The target is a bacterial RCK N-terminal domain-containing protein.

Target sequence: MLETLIKVVQIFKKEKIEYCLIGGLAMLLHNGRANTVDMDFYILVNDLKKISDLFLKLGYETRSAGDYQIKTKIDNVPIDLLYADHYVGADVVHRAVEKKLGNIFIRIATPEDLIVLKSIADRSIDKRDIEELRELFGKKLDEDYIEKKLRYVKKLLS

Starting minibinder sequence: MSERERARRRLLRAMRRLLRLSKKLRKKLKKSKDRNSEENEEKRGVLAYQFHNVKRRYRRFMKRFGSGGSGELKKLMKELSEIMEEIEQ

Here is the predicted structure of the unmutated complex.
Amino acid sequence: MLETLIKVVQIFKKEKIEYCLIGGLAMLLHNGRANTVDMDFYILVNDLKKISDLFLKLGYETRSAGDYQIKTKIDNVPIDLLYADHYVGADVVHRAVEKKLGNIFIRIATPEDLIVLKSIADRSIDKRDIEELRELFGKKLDEDYIEKKLRYVKKLLS
Amino acid sequence: MSERERARRRLLRAMRRLLRLSKKLRKKLKKSKDRNSEENEEKRGVLAYQFHNVKRRYRRFMKRFGSGGSGELKKLMKELSEIMEEIEQ
């Protein structure tokens, strides 16, 4: 898991791909808990096909899942690369924070954006994960930002 | 109520909501002269993220509880896959 994460991040850095880690592994690296540690990234690229071709050229099992997702596998670890070239996704990537992991820095979605993304994924909010993030960060969370972003998404999908 | 049935109901609710939102966007795309407007691309991006999560929850549900007695989930998953492909065109 950790070795795979480092390999992926090193590929992104070498190829100058803007990215951030999202989902359960991102929550874990914020010192949270996760039942499963899927490896999900948001990426900002001009052309998803170029990324798919890159991973295939590197020898990794890779396929496209529509215009917004690439699925790959490194060292038997499934990895989902989600296209973030839309306002909500791009904002998550640009706001990401760096966390030192061994000899490298990894960009990770903010706790606020993890709450936003979890809320988007399920209309009934994932209460356990969101409660954990709120307990972990408490008053450090920018609640005004979370409320504004969720209001934006609600209006967009209305 | 069992853990399986609670999980099934939550997944069905998420699938049905996503299907409604996807049908709404498909209808707008059919009537719009600019299918690739900034607003429509934003909607596609958000729906694609929701679909990614629905797919993952569906796979986890089937792995944890088996596929028996899951006909409605399978039907909805097929419908969602088809409409998401249409929206991307």

All structures and outcomes here come from computational prediction, not measurement.

## Round 1

Can I order the binder with p.His52Ser + p.Arg56Tyr + p.Arg60His without worrying about losing binding?

Result: No, predicted binding falls far below the reference, currently the starting design. Binder Arg56 originally forms salt bridges with target Asp38, Asp40 and Asp80, Arg60 pairs with target Asp38, and His52 hydrogen-bonds to target Gln69. The variant cannot be placed reliably; removing two positive charges beside an acidic cluster is a plausible cause.

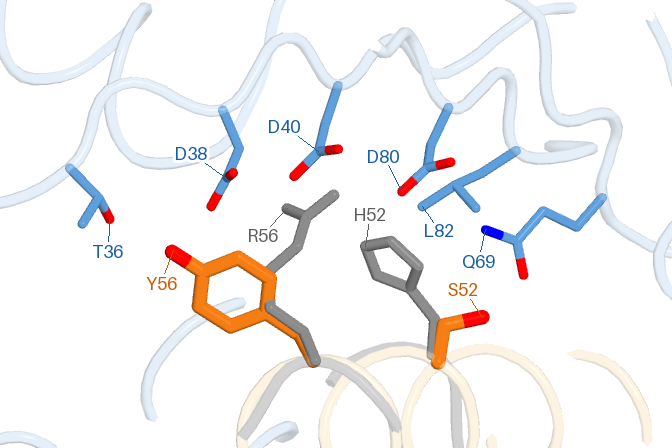
Binder p.Arg56Tyr + p.His52Ser, overlaid on the reference pose, with old side chains gray, new ones orange, and target Asp38, Asp40, Gln69 and Asp80 blue. Each close-up shows one of several predicted models, with close polar atoms joined by dashes; the text counts only contacts that most of the models share.

## Round 2

Is predicted binding lower or higher after p.Lys24Asp + p.Arg56Asn?

Result: Much lower. In the reference, binder Lys24 donates a hydrogen bond to the target's Ser158 backbone, which aspartate cannot do. Neutral asparagine likewise cannot replace binder Arg56's salt bridges. No dependable complex emerges, so both explanations are inferences.

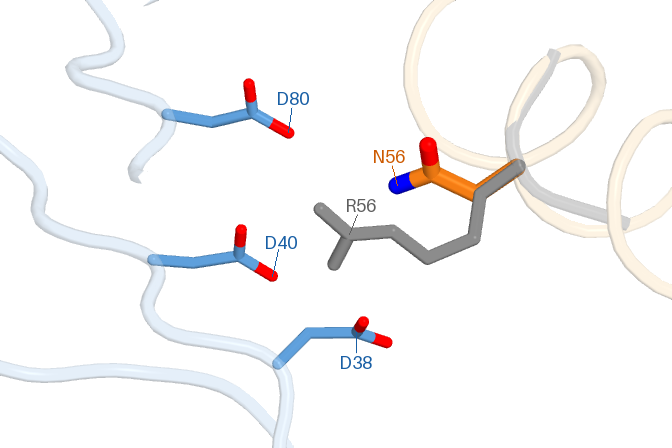
Binder p.Arg56Asn, overlaid on the reference pose beside target Asp38, Asp40 and Asp80.

## Round 3

Up, down, or flat: modelled binding after p.Glu42Asn + p.Tyr49Phe + p.Gln50Lys?

Result: Sharply down. Binder Asn42 gains a hydrogen bond to target Tyr152 but loses glutamate's contacts with target His86 and the Val88 backbone. Binder Phe49 and Lys50 keep their predecessors' contacts and add others, making position 42 the likeliest cause, though some contacts elsewhere also disappear.

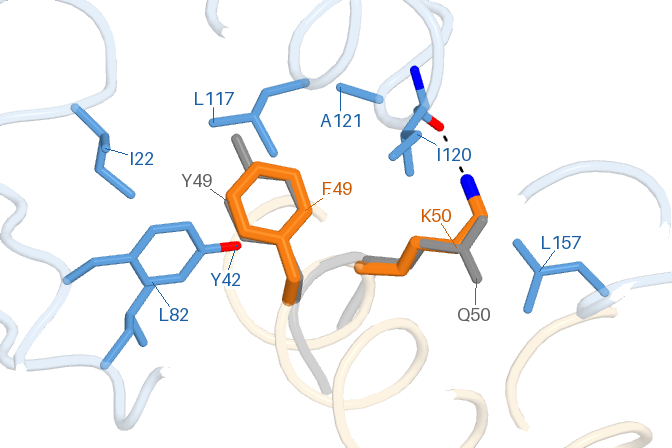
Binder p.Tyr49Phe + p.Gln50Lys among target Tyr42, Leu82, Leu117, Ile120 and Leu157.

## Round 4

How does p.Lys24His + p.Glu39Lys + p.Gln50Asn stack up against the reference on predicted binding?

Result: Behind it. Binder His24 and Asn50 preserve hydrogen bonds to the target backbone at Ser158 and Ile120, and Lys39 settles against target Leu156. Binder Glu42, however, loses its bond to the target's Tyr87 backbone. That may matter, since the mutated residues' own contacts do not explain the decline.

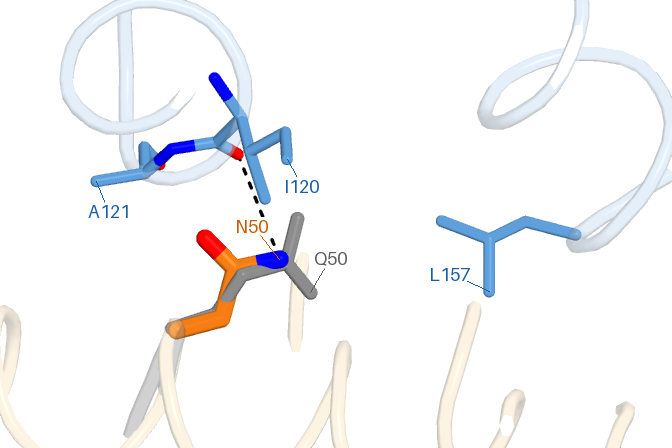
Binder p.Gln50Asn near target Ile120, Ala121 and Leu157.

## Round 5

Is p.Gly45Ala + p.Lys75Asp expected to keep, gain or lose binding?

Result: It is expected to gain binding, and becomes the reference. Binder Gly45 only grazes target Tyr68 and His86, whereas alanine's methyl group rests against both rings. Alanine also favors helices. Binder position 75 has no lasting target contact either way, so Ala45 is the likelier contributor, although untested alone.

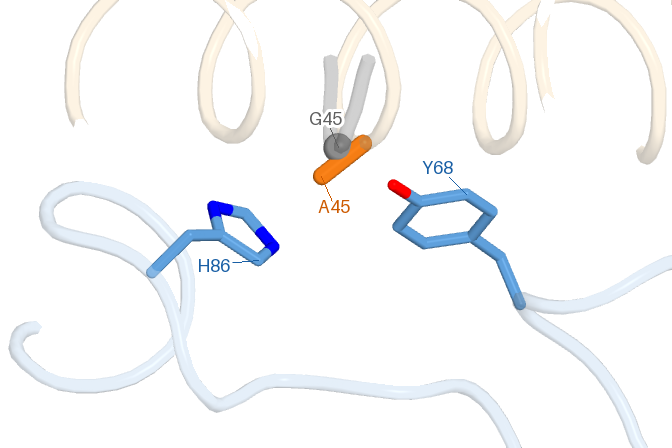
Binder p.Gly45Ala beside target Tyr68 and His86.

## Round 6

Which label fits predicted binding for p.Ala45Leu + p.Arg56His + p.Glu88Val: gain, loss, or neutral?

Result: A large loss. Binder His56, shorter and mostly uncharged, hydrogen-bonds to target Asp38 but forms none of arginine's salt bridges. Binder Leu45 trades target Tyr68 for Tyr83, and Val88 drops a bond to the target's Asp67 backbone. Any of these could contribute.

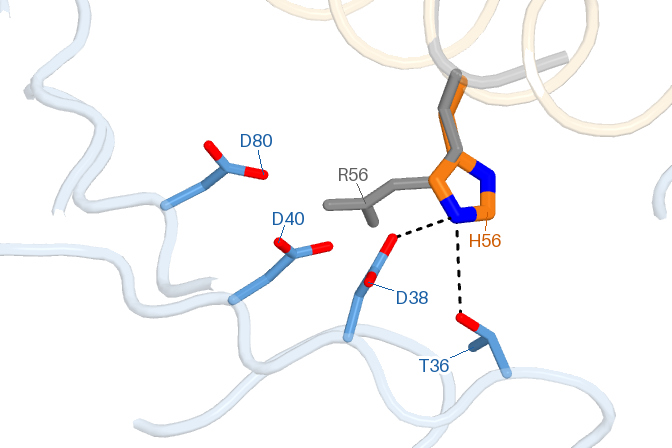
Binder p.Arg56His near target Thr36, Asp38, Asp40 and Asp80.

## Round 7

Can I order p.Lys30Arg + p.Tyr49Phe + p.Arg56Lys without worrying about losing binding?

Result: Yes, binding is predicted to improve, and this becomes the reference. Binder Phe49 retains target Leu82, Leu117, Ile120 and Ala121 and adds Tyr42; this hydrophobic pocket may prefer a ring without a hydroxyl. Binder Lys56 loses target Asp80 but still pairs with Asp38 and Asp40, while binder position 30 stays outside the interface. The individual effects remain unresolved.

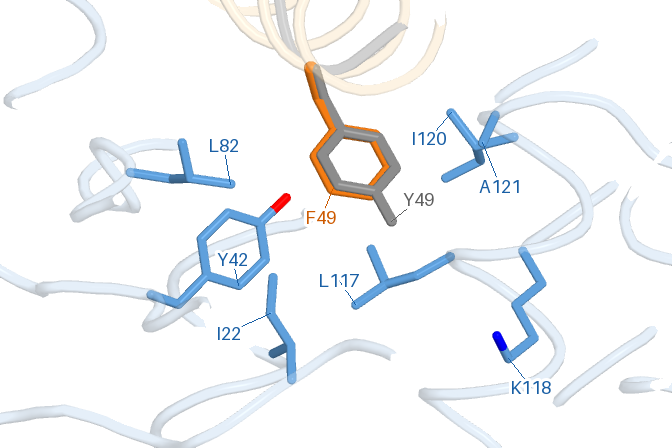
Binder p.Tyr49Phe among target Tyr42, Leu82, Leu117, Ile120 and Ala121.

## Round 8

Is computed binding lower or higher after p.Lys24Thr + p.Gln50Lys + p.Arg57Tyr?

Result: Higher, so all three mutations join the reference. Binder Tyr57 replaces a salt bridge to target Asp126 with a hydrogen bond, keeps Ile125, and extends across Ala121 and Asp122. This broader packing may outweigh binder Thr24 releasing target Ser158. Binder Lys50 preserves the bond to the target's Ile120 backbone.

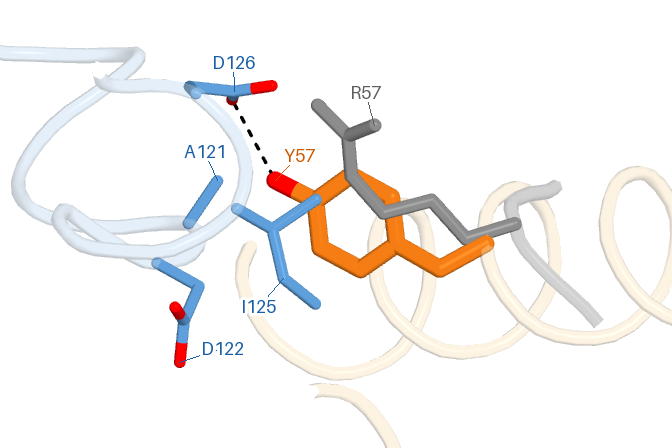
Binder p.Arg57Tyr beside target Ala121, Asp122, Ile125 and Asp126.

## Round 9

Up, down, or flat: predicted binding after p.Arg10Glu + p.His52Tyr + p.Glu88Arg?

Result: Down. Binder Glu10 gains a hydrogen bond to target Ser124, and Tyr52 switches one from target Gln69 to Asp80. Binder Arg88 exchanges a backbone bond with target Asp67 for a salt bridge. Binder positions 44 and 88 both leave target Tyr68, perhaps costing more than the new polar contacts return.

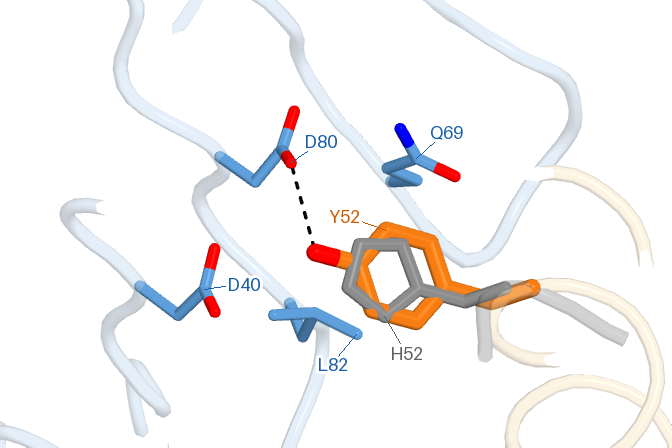
Binder p.His52Tyr near target Asp40, Gln69, Asp80 and Leu82.

## Round 10

How does p.Lys43Glu + p.Arg59Phe + p.Ile87Tyr compare with the reference on modelled binding?

Result: Far behind it. Beforehand, binder Lys43 lies against target Leu156, Arg59 sits near the similarly charged target Lys71, and Ile87 skims target Tyr68. These modest contacts do not explain the drop, and the variant's placement is uncertain.

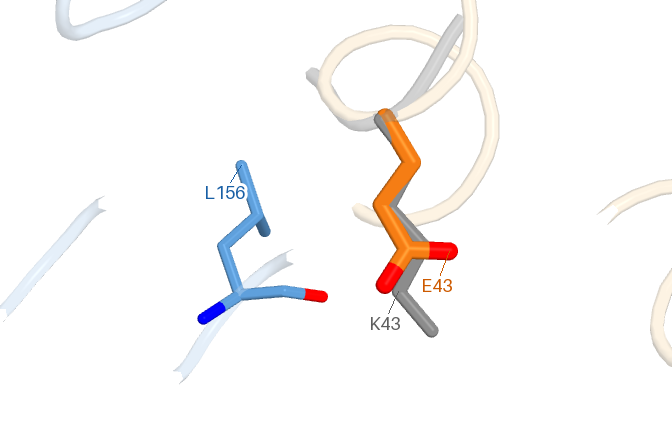
Binder p.Lys43Glu, overlaid on the reference pose beside target Leu156.

## Round 11

Should p.Ala14Tyr + p.Leu21Val + p.Lys50Ile be expected to keep, gain or lose binding?

Result: It is expected to lose binding. Binder Tyr14 extends beyond target Asp122 to Ala121 and Ile125, and Val21 still meets target Leu157. However, binder Ile50 forfeits the hydrogen bond to target Ile120, while binder Phe49 and Asn53 lose target Ala121. These central losses may outweigh the added contacts.

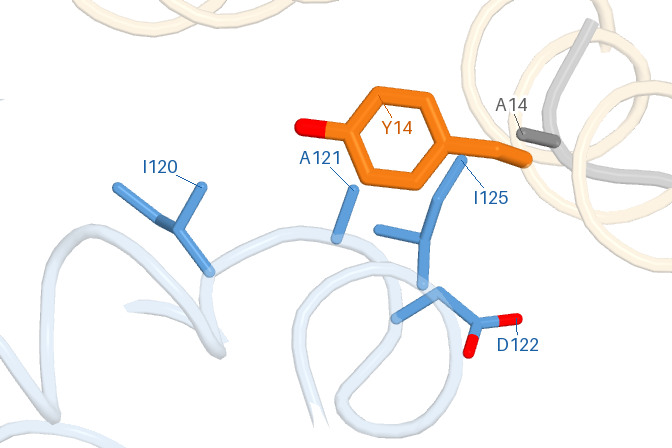
Binder p.Ala14Tyr near target Ala121, Asp122 and Ile125.

## Round 12

Is p.Val46Ala + p.Arg59Trp + p.Glu88Leu a gain, a loss, or neutral for predicted binding?

Result: A large loss. In the reference, binder Val46 touches target Leu157, Arg59 neighbors target Lys71, and Glu88 engages target Asp67 and Tyr68. Shrinking valine may weaken hydrophobic packing, but without a trustworthy complex the cause remains open.

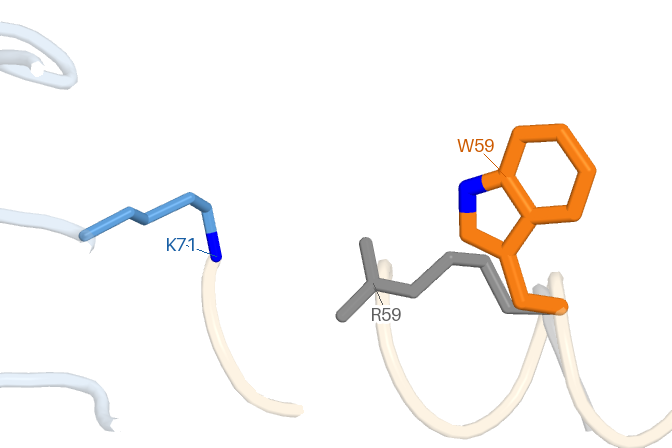
Binder p.Arg59Trp, overlaid on the reference pose beside target Lys71.

## Round 13

Can I order p.Phe49Glu + p.Glu88His without worrying about losing binding?

Result: No, predicted binding drops steeply, leaving no reliable arrangement. Replacing binder Phe49 with glutamate would bury a charge among target Leu82, Leu117 and Ile120, a probable penalty. Changing binder Glu88, beside target Asp67 and Tyr68, may also contribute.

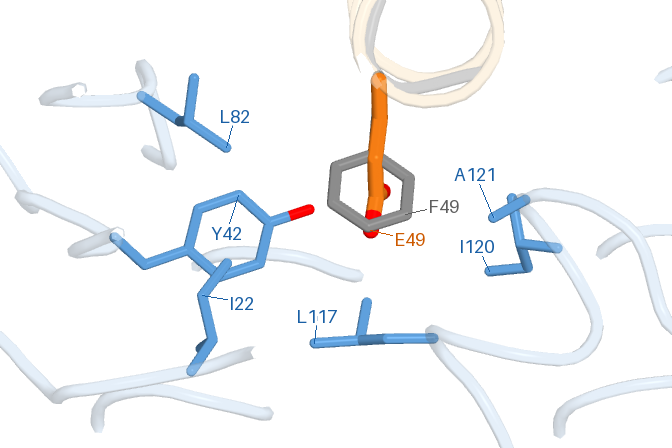
Binder p.Phe49Glu, overlaid on the reference pose among target Tyr42, Leu82, Leu117 and Ile120.

## Round 14

Is modelled binding lower or higher after p.Arg10His + p.Glu42Lys + p.Lys43Phe?

Result: Much lower. Binder Lys42 loses glutamate's hydrogen bonds to target His86 and the Tyr87 and Val88 backbone, suggesting that this loop wants an acceptor. Binder Phe43 shifts from target Leu156 to Leu157, which binder Leu47 no longer contacts. Binder position 10 remains peripheral.

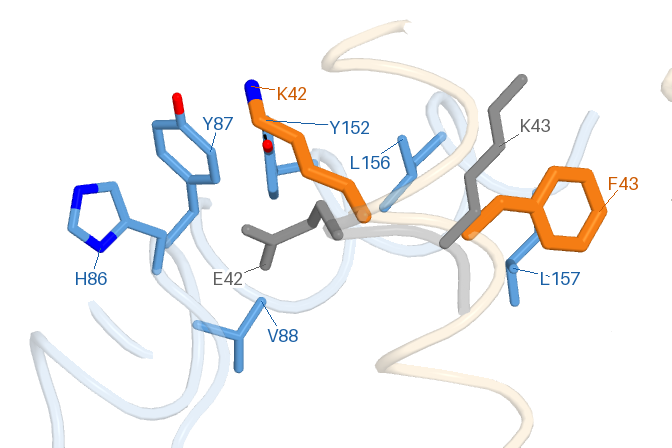
Binder p.Glu42Lys + p.Lys43Phe near target His86, Tyr87, Val88, Leu156 and Leu157.

## Round 15

Up, down, or flat: computed binding after p.Leu47Tyr + p.Ala48Leu + p.Ile87Val?

Result: Far down. In the reference, binder Leu47 meets target Leu157, while Ala48 rests on target Tyr68 and binder Ile87 brushes it. The larger side chains may crowd these surfaces, though the variant's structure is too uncertain to confirm this.

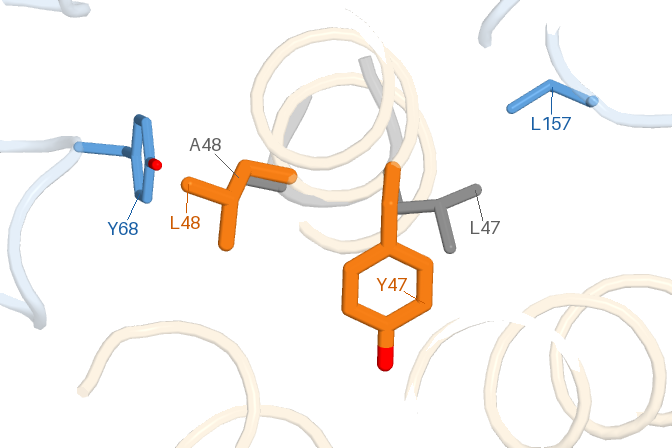
Binder p.Ala48Leu + p.Leu47Tyr, overlaid on the reference pose beside target Tyr68 and Leu157.

## What the predictions favor

The best design is the round 8 variant, predicted to bind far better than the start. It carries p.Lys24Thr + p.Lys30Arg + p.Gly45Ala + p.Tyr49Phe + p.Gln50Lys + p.Arg56Lys + p.Arg57Tyr + p.Lys75Asp.

Final sequence: MSERERARRRLLRAMRRLLRLSKTLRKKLRKSKDRNSEENEEKRAVLAFKFHNVKKYYRRFMKRFGSGGSGELKDLMKELSEIMEEIEQ

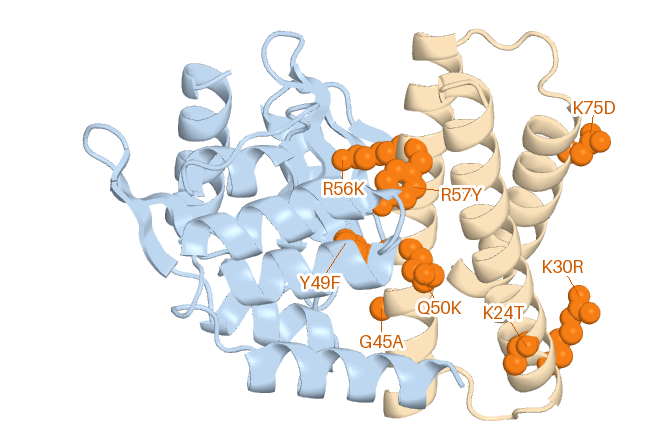
The final complex, with the target pale blue, the binder pale orange and the mutated side chains as orange spheres.

The binder's second helix carries most of the interface. Because mutations come in groups, each position's preference is an inference.

For packing, the predictions favor phenylalanine at binder position 49 in the hydrophobic pocket, alanines at 45 and 48 against target Tyr68, aliphatic residues at 46 and 47 against target Leu157, and tyrosine at 57 over target Ile125.

For polar contacts, they favor glutamate at binder position 42 facing the target's His86 loop, histidine at 52, a long hydrogen-bond donor at 50, and positive charges at 56 and 60 beside target Asp38.

They argue against neutralizing binder position 56, charging 49, replacing Glu42, or adding bulk at 45, 47 and 48.